User: The target is an anti-sigma factor antagonist from Pelagibacter, possibly a single domain, and the binder is a nanobody.

Target sequence: MSYPEKTENDVLIITANGEIDLENSGGLREQIASALDANTAVSIIMSDVAYIDSSGVAALIESKQRAGEGGKEFKIIKPSEAVLSVIKLAKLDSFFDIEN

Starting nanobody, numbered sequentially: QVQLQESGGGLVQPGGSLRLSCAASGSVFFFGLMGWYRQAPGKQRELVAAIFSDGRTAYADSVKGRFTISRDNAKNTVYLQMNSLKPEDTAVYYCTALTLAMIKAYWGQGTQVTVSS

Modelled complex:
Amino acid sequence: MSYPEKTENDVLIITANGEIDLENSGGLREQIASALDANTAVSIIMSDVAYIDSSGVAALIESKQRAGEGGKEFKIIKPSEAVLSVIKLAKLDSFFDIEN
Amino acid sequence: QVQLQESGGGLVQPGGSLRLSCAASGSVFFFGLMGWYRQAPGKQRELVAAIFSDGRTAYADSVKGRFTISRDNAKNTVYLQMNSLKPEDTAVYYCTALTLAMIKAYWGQGTQVTVSS
Repeated sequence: MSYPEKTENDVLIITANGEIDLENSGGLREQIASALDANTAVSIIMSDVAYIDSSGVAALIESKQRAGEGGKEFKIIKPSEAVLSVIKLAKLDSFFDIEN
Repeated sequence: QVQLQESGGGLVQPGGSLRLSCAASGSVFFFGLMGWYRQAPGKQRELVAAIFSDGRTAYADSVKGRFTISRDNAKNTVYLQMNSLKPEDTAVYYCTALTLAMIKAYWGQGTQVTVSS
């Protein structure tokens, strides 16, 4: 199962929702990786993400690293309070490219 | 509760190596993330390297290829092998451990690494 995608201004946008945990973080990682393979810029909207744990954070970190290795852009857009809380707790605010 | 103790910092010449260690004591849970951050004077604390419970790792671009993070789950210890050190690596290095649910973070007191001729 994958999250909705659309292309806007040459950016592939993934809209995530619900809980991102061990059960689905692998699928998210693979979806972002495929998007980065086919595009120069990928963004993930996380406004409807109600919960994220360490496995979800790992998927986001690996996605950022994959983008950097390919000279590509990866952004997190409109992170929910749950996502922001975790990013701030882990002091990853400057590591990610976050657009509110 | 959980306490983190860093060791292995010190003064080293450019091109040298250091190995940092961080042992977690107290409650015994698997951490979802253990890692190293650093803070140079006048700068914000930044990620250096992280290792997740499944063994995946992440590195800041500035240290990739020079630093290696590893963990010993039996000892609840995380290590940072720092090779090819540069003056720009001079900072206080902090160990951190975060719970699986990412609701609690623990930080060490920091260990100074100085790279200078």

What is the site like?

Reply: It is a largely helical surface, with target residues Val57, Ile61, Val86 and Leu89 offering hydrophobic packing, and Ser54, Glu62 and Gln65 offering polar partners. The structures and binding changes discussed here are all predicted, not measured.

User: Are leucine in place of Phe52, aspartate in place of Thr57, glycine in place of Leu98 and proline in place of Lys104 together harmful or helpful?

Reply: Very harmful, the predictions suggest. No reliable complex emerges. The binder's Phe52 normally rests against target Ala58 and Ile61, and its Leu98 against target Leu89 and Ala90. Shrinking both may matter, though no single change can be blamed.

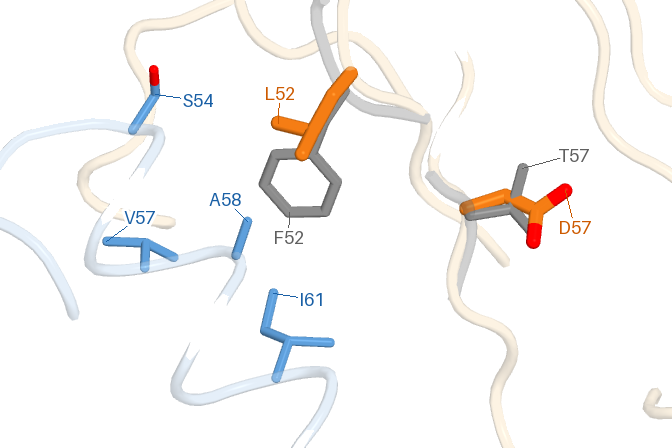
Leucine 52 and aspartate 57 near target Val57, Ala58 and Ile61, overlaid on the parent's pose, with old side chains gray, new ones orange and target residues blue. Dashes in these pictures mark polar contacts in a single prediction; the text follows the consensus of the predictions, so the two can differ.

User: Describe how the variant with isoleucine in place of Leu98 binds.

Reply: It is predicted to bind far more weakly than the parent sequence, with no dependable pose. Isoleucine is just as hydrophobic but branches nearer the backbone, so it may fit poorly where leucine meets target Leu89 and Ala90.

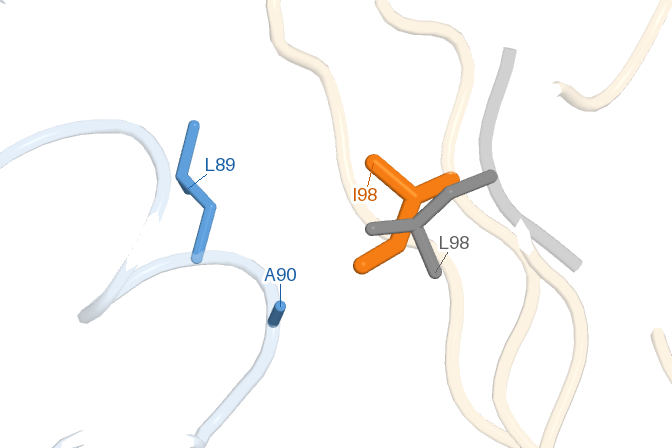
Isoleucine in place of Leu98, with target Leu89 and Ala90.

User: Should I avoid combining leucine in place of Phe52, valine in place of Arg56, alanine in place of Met102 and proline in place of Lys104?

Reply: Yes, predicted binding drops steeply, and the docking is uncertain. Valine cannot make Arg56's salt bridge to target Glu62, and positions 52 and 102 lose bulk, but these effects cannot be separated.

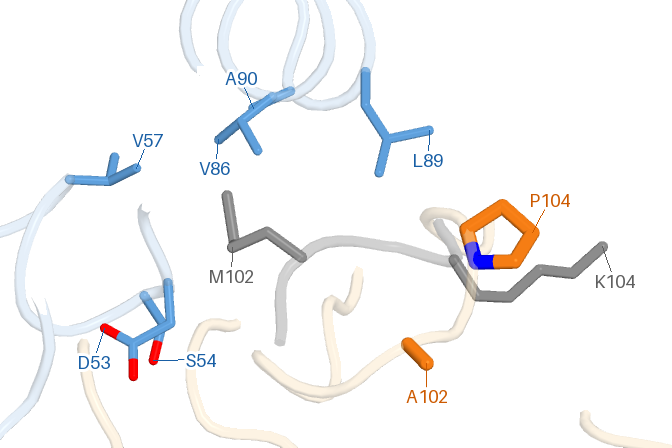
Alanine 102 and proline 104 near target Ser54, Val86 and Leu89, overlaid on the parent's pose.

User: Assess whether isoleucine in place of Leu33, alanine in place of Met102, valine in place of Ile103 and proline in place of Ala105 damage binding.

Reply: They don't; predicted binding improves, and this becomes the parent sequence. Unlike leucine, the binder's Ile33 settles against target Ser54, Val57 and Ala58. Its Val103 takes over Met102's packing on target Asp53, Ser54 and Val86, while Pro105 keeps alanine's contact with target Leu89. CDR3 seems to repack, with the credit shared.

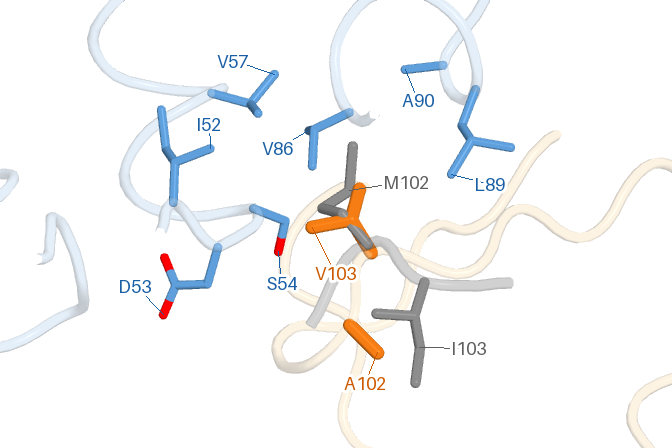
Alanine 102 and valine 103 near target Asp53, Ser54 and Val86.

User: With phenylalanine in place of Leu98 and glycine in place of Ala101, does it bind more or less avidly?

Reply: More avidly, the modelling suggests, so both join the parent sequence. Leu98 only grazes the target by now, whereas the larger ring lies against target Ser54, Val57 and Val86. The binder's Gly101 gains backbone hydrogen bonds to target Tyr51 and Ser54, perhaps because glycine lets the loop bend closer. Either change could be responsible.

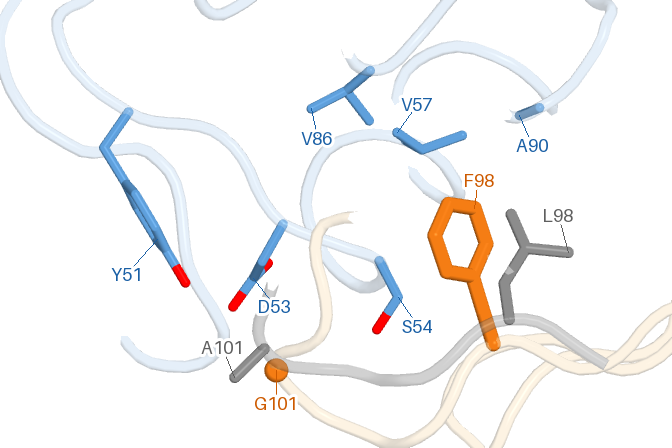
Phenylalanine 98 and glycine 101 near target Tyr51, Ser54, Val57 and Val86.

User: If valine in place of Arg56 and arginine in place of Leu100 were the only differences, would binding stay the same?

Reply: No, it is predicted to fall sharply. Valine still touches target Glu62 but forfeits the salt bridge, and Arg100 brings a charge to hydrophobic target Leu22. Both are plausible costs.

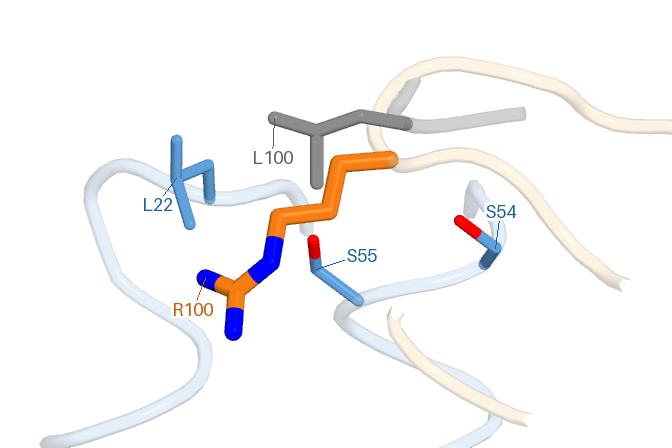
Arginine in place of Leu100, with target Leu22, Ser54 and Ser55.

User: Is leucine in place of Thr99 harmful or helpful?

Reply: Helpful, by prediction, and it enters the parent sequence. Both residues hydrogen-bond to target Ser54 through the backbone, so direct contacts don't explain the gain. The binder's Asp54 no longer sits close to like-charged target Glu62, but that may be incidental.

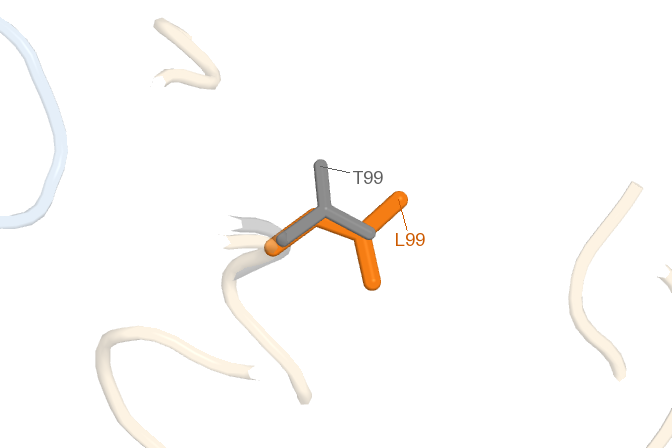
Leucine in place of Thr99, with no target residue near enough to draw.

User: How does the variant with asparagine in place of Gly32 and valine in place of Arg56 compare?

Reply: Its predicted binding is much weaker than the parent's. Asn32 packs against target Ser54, which glycine only brushes, but the salt bridge to target Glu62 disappears. So do hydrogen bonds from the binder's Gln44 and Tyr59 to target Ser94 and Gln65, suggesting a shifted fit.

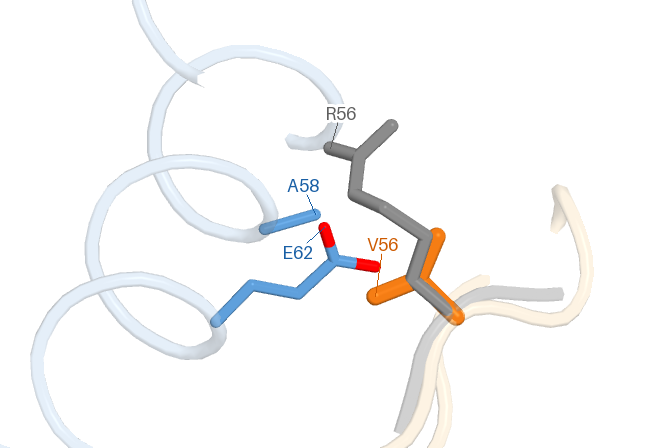
Valine in place of Arg56 near target Ala58 and Glu62, with the parent overlaid on the new pose.

User: Should valine in place of Arg56 be avoided on its own?

Reply: Yes, predicted binding drops, though less steeply. Arginine lies near the target's positive Arg29, yet pairing with target Glu62 apparently outweighs any repulsion. Short, uncharged valine keeps only packing against that glutamate.

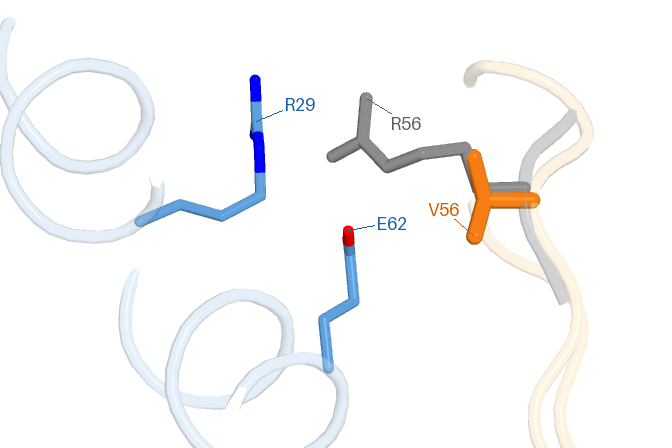
Valine in place of Arg56, with target Arg29 and Glu62.

User: Assess whether phenylalanine in place of Ile33, valine in place of Tyr59, histidine in place of Leu100 and leucine in place of Pro105 damage binding.

Reply: They do; computed binding suffers badly. Phe33 meets target Ile61 instead of Val57 and Ala58, and Val59 loses the backbone hydrogen bond to target Gln65. His100 and Leu105 keep their predecessors' partners, but the binder's Gly101 lets go of target Tyr51. The added bulk may displace the loops.

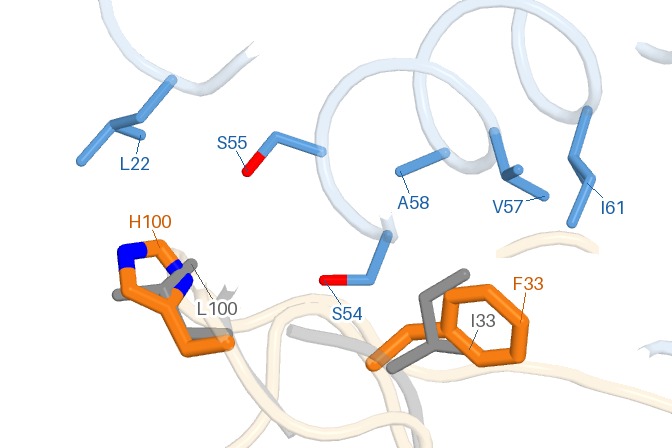
Phenylalanine 33 and histidine 100 near target Leu22, Val57, Ala58 and Ile61.

User: With asparagine in place of Asp54, does it bind more or less avidly?

Reply: Apparently neither; predicted binding looks unchanged, so the parent stays. The binder's aspartate has no lasting contact, and asparagine only skims target Arg29 and Glu62. Charge seems to matter little at this edge.

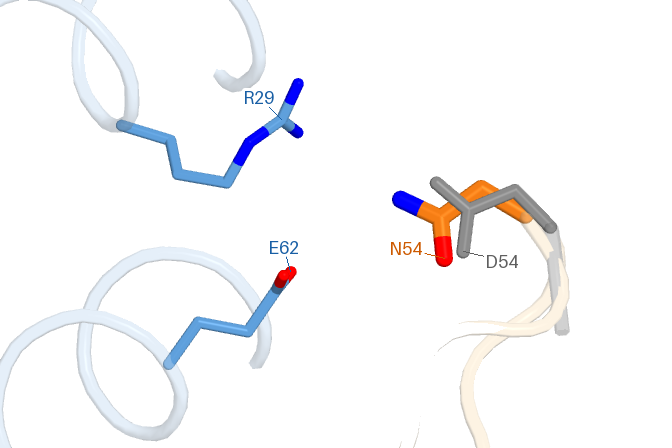
Asparagine in place of Asp54, with target Arg29 and Glu62.

User: Would binding stay the same with isoleucine in place of Phe31, leucine in place of Phe52, threonine in place of Arg56 and leucine in place of Phe98?

Reply: No, a large decrease is expected. Position 31 makes no stable contact either way, but Leu52 loses target Ile61, Leu98 loses target Val57 and Val86, and Thr56 cannot form the salt bridge. These smaller side chains probably leave the surface underfilled.

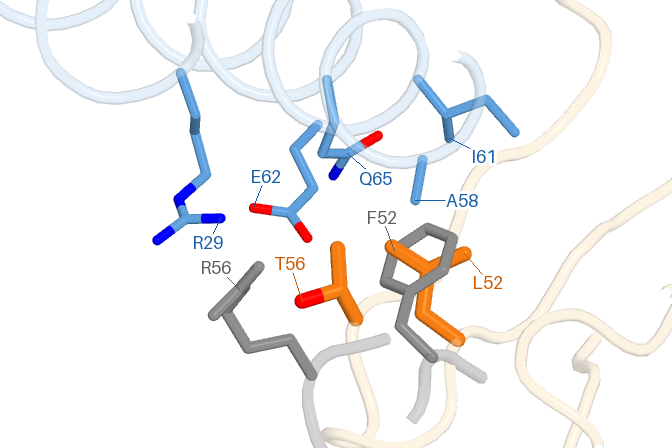
Leucine 52 and threonine 56 near target Ala58, Ile61 and Glu62.

User: Are alanine in place of Ile33, phenylalanine in place of Leu100, tyrosine in place of Gly101 and isoleucine in place of Ala102 harmful or helpful?

Reply: Strongly harmful, as modelled, with no trustworthy pose. Larger side chains may crowd the binder's loop where its backbone bonds to target Tyr51 and Ser54, while alanine offers target Val57 and Ala58 less to pack against.

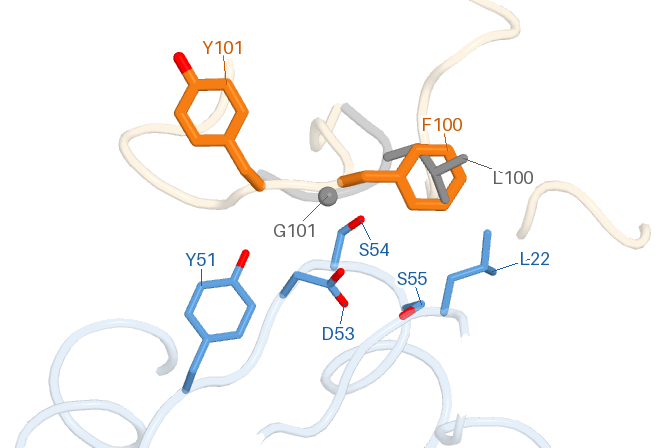
Phenylalanine 100 and tyrosine 101 near target Leu22, Tyr51 and Ser54.

User: Describe binding with tyrosine in place of Phe52, leucine in place of Phe98, phenylalanine in place of Leu100 and threonine in place of Val103.

Reply: It is predicted to be far weaker than the parent's, and the arrangement is unresolved. In the parent, all these positions present hydrophobic side chains to the target. Adding hydroxyls and moving aromatic bulk may spoil that fit, but the culprit is unclear.

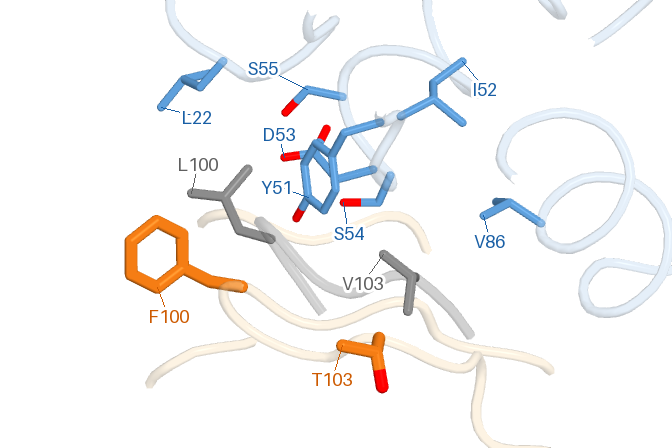
Phenylalanine 100 and threonine 103 near target Leu22, Tyr51 and Val86, overlaid on the parent's pose.

User: Should tyrosine in place of Leu100 be avoided?

Reply: Yes, predicted binding drops. Both pack against target Leu22, so the contacts alone don't say why. Leucine's compact, nonpolar shape may suit that neighbor better than a broad ring bearing a hydroxyl.

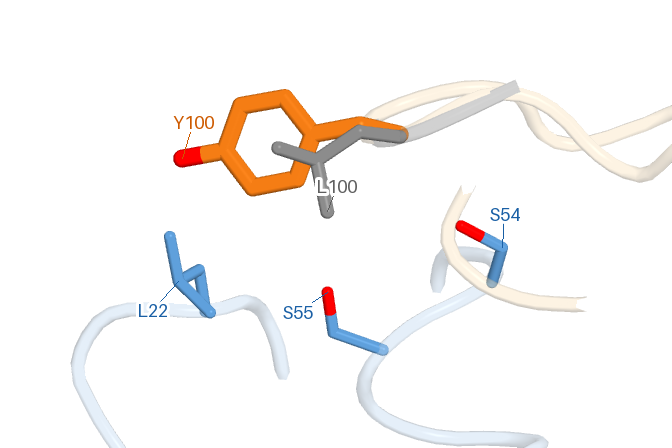
Tyrosine in place of Leu100, with target Leu22, Ser54 and Ser55.

User: Assess whether threonine in place of Val103 damages binding.

Reply: It doesn't; computed binding is about stable, and the parent keeps valine. Threonine has nearly the same shape and preserves packing against target Tyr51, Asp53 and Val86. This partly polar spot seems to accept a hydroxyl.

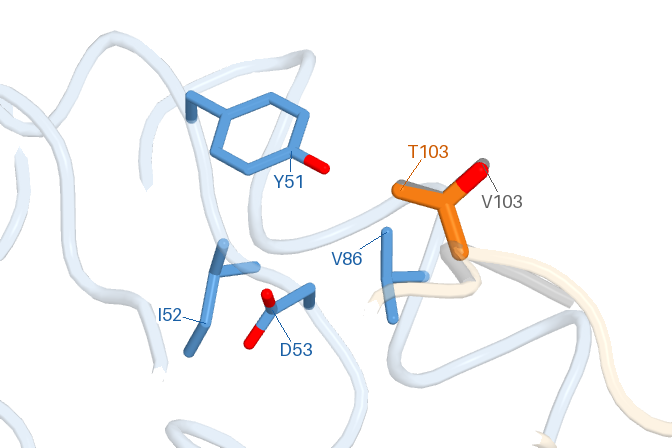
Threonine in place of Val103, with target Tyr51, Asp53 and Val86.

User: With glutamine in place of Gly32 and asparagine in place of Thr57, does it bind more or less avidly?

Reply: Neither, it seems; predicted binding holds roughly level, and the parent stands. Gln32 gains packing and a hydrogen bond at target Ser55, but Asn57 loses the backbone bond to target Gln65, and the binder's Phe98 leaves target Val86. Gains and losses may cancel.

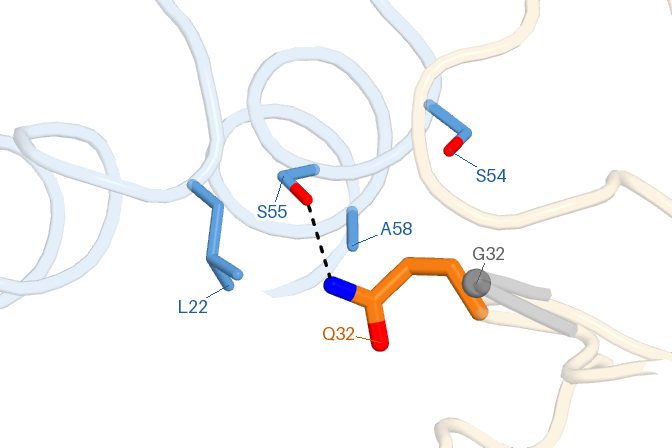
Glutamine in place of Gly32, with target Ser54 and Ser55.

User: Would binding stay the same with threonine in place of Gly32, lysine in place of Gly101, alanine in place of Lys104 and tryptophan in place of Pro105?

Reply: No, it is expected to fall greatly, and no convincing complex forms. Lysine may disturb the loop's close approach to target Tyr51 and Ser54. Alanine shortens a side chain resting on target Leu89, and tryptophan may be too large beside target Leu89 and Ala90.

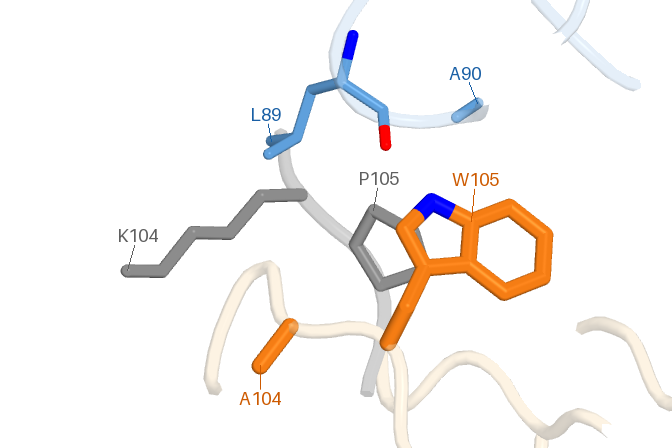
Alanine 104 and tryptophan 105 near target Leu89 and Ala90.

User: Which design comes out best, and what does this target want?

Reply: The best carries Ile33, Phe98, Leu99, Gly101, Ala102, Val103 and Pro105, and is predicted to bind far better than the start.

Its sequence: QVQLQESGGGLVQPGGSLRLSCAASGSVFFFGIMGWYRQAPGKQRELVAAIFSDGRTAYADSVKGRFTISRDNAKNTVYLQMNSLKPEDTAVYYCTAFLLGAVKPYWGQGTQVTVSS

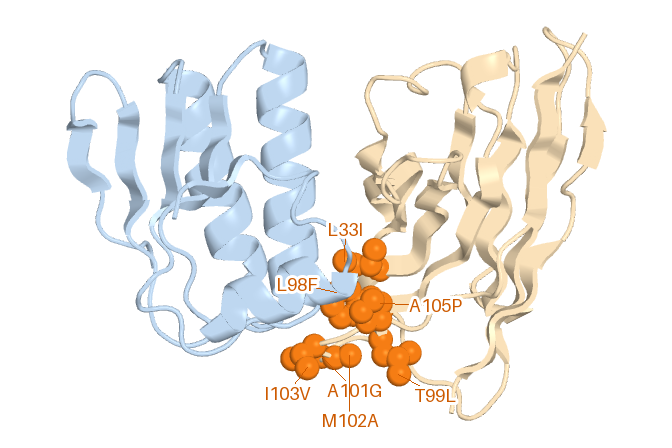
The whole final complex, target pale blue and binder pale orange, with side chains that differ from the start as orange spheres.

The predictions favor well-fitted hydrophobic side chains from the binder: Ile33 and Phe52 around target Ala58, Phe98 over target Val57 and Val86, Leu100 against target Leu22, and Pro105 by target Leu89. They favor small residues at binder positions 101 and 102, whose backbone bonds to target Ser54, and valine or threonine at 103. Many of these preferences rest on combined changes, whereas Leu99 and Arg56, the partner of target Glu62, have individual support.

The binder's framework also carries the interface, with Tyr37, Arg45, Leu47 and Trp107 covering target Lys91, Leu92 and Phe95, and Lys64 pairing with target Glu69, though none of these is varied. The predictions argue against removing Arg56, placing isoleucine at 98 or tyrosine at 100 and, less certainly, shrinking Phe52 or Phe98 or crowding positions 101 and 102.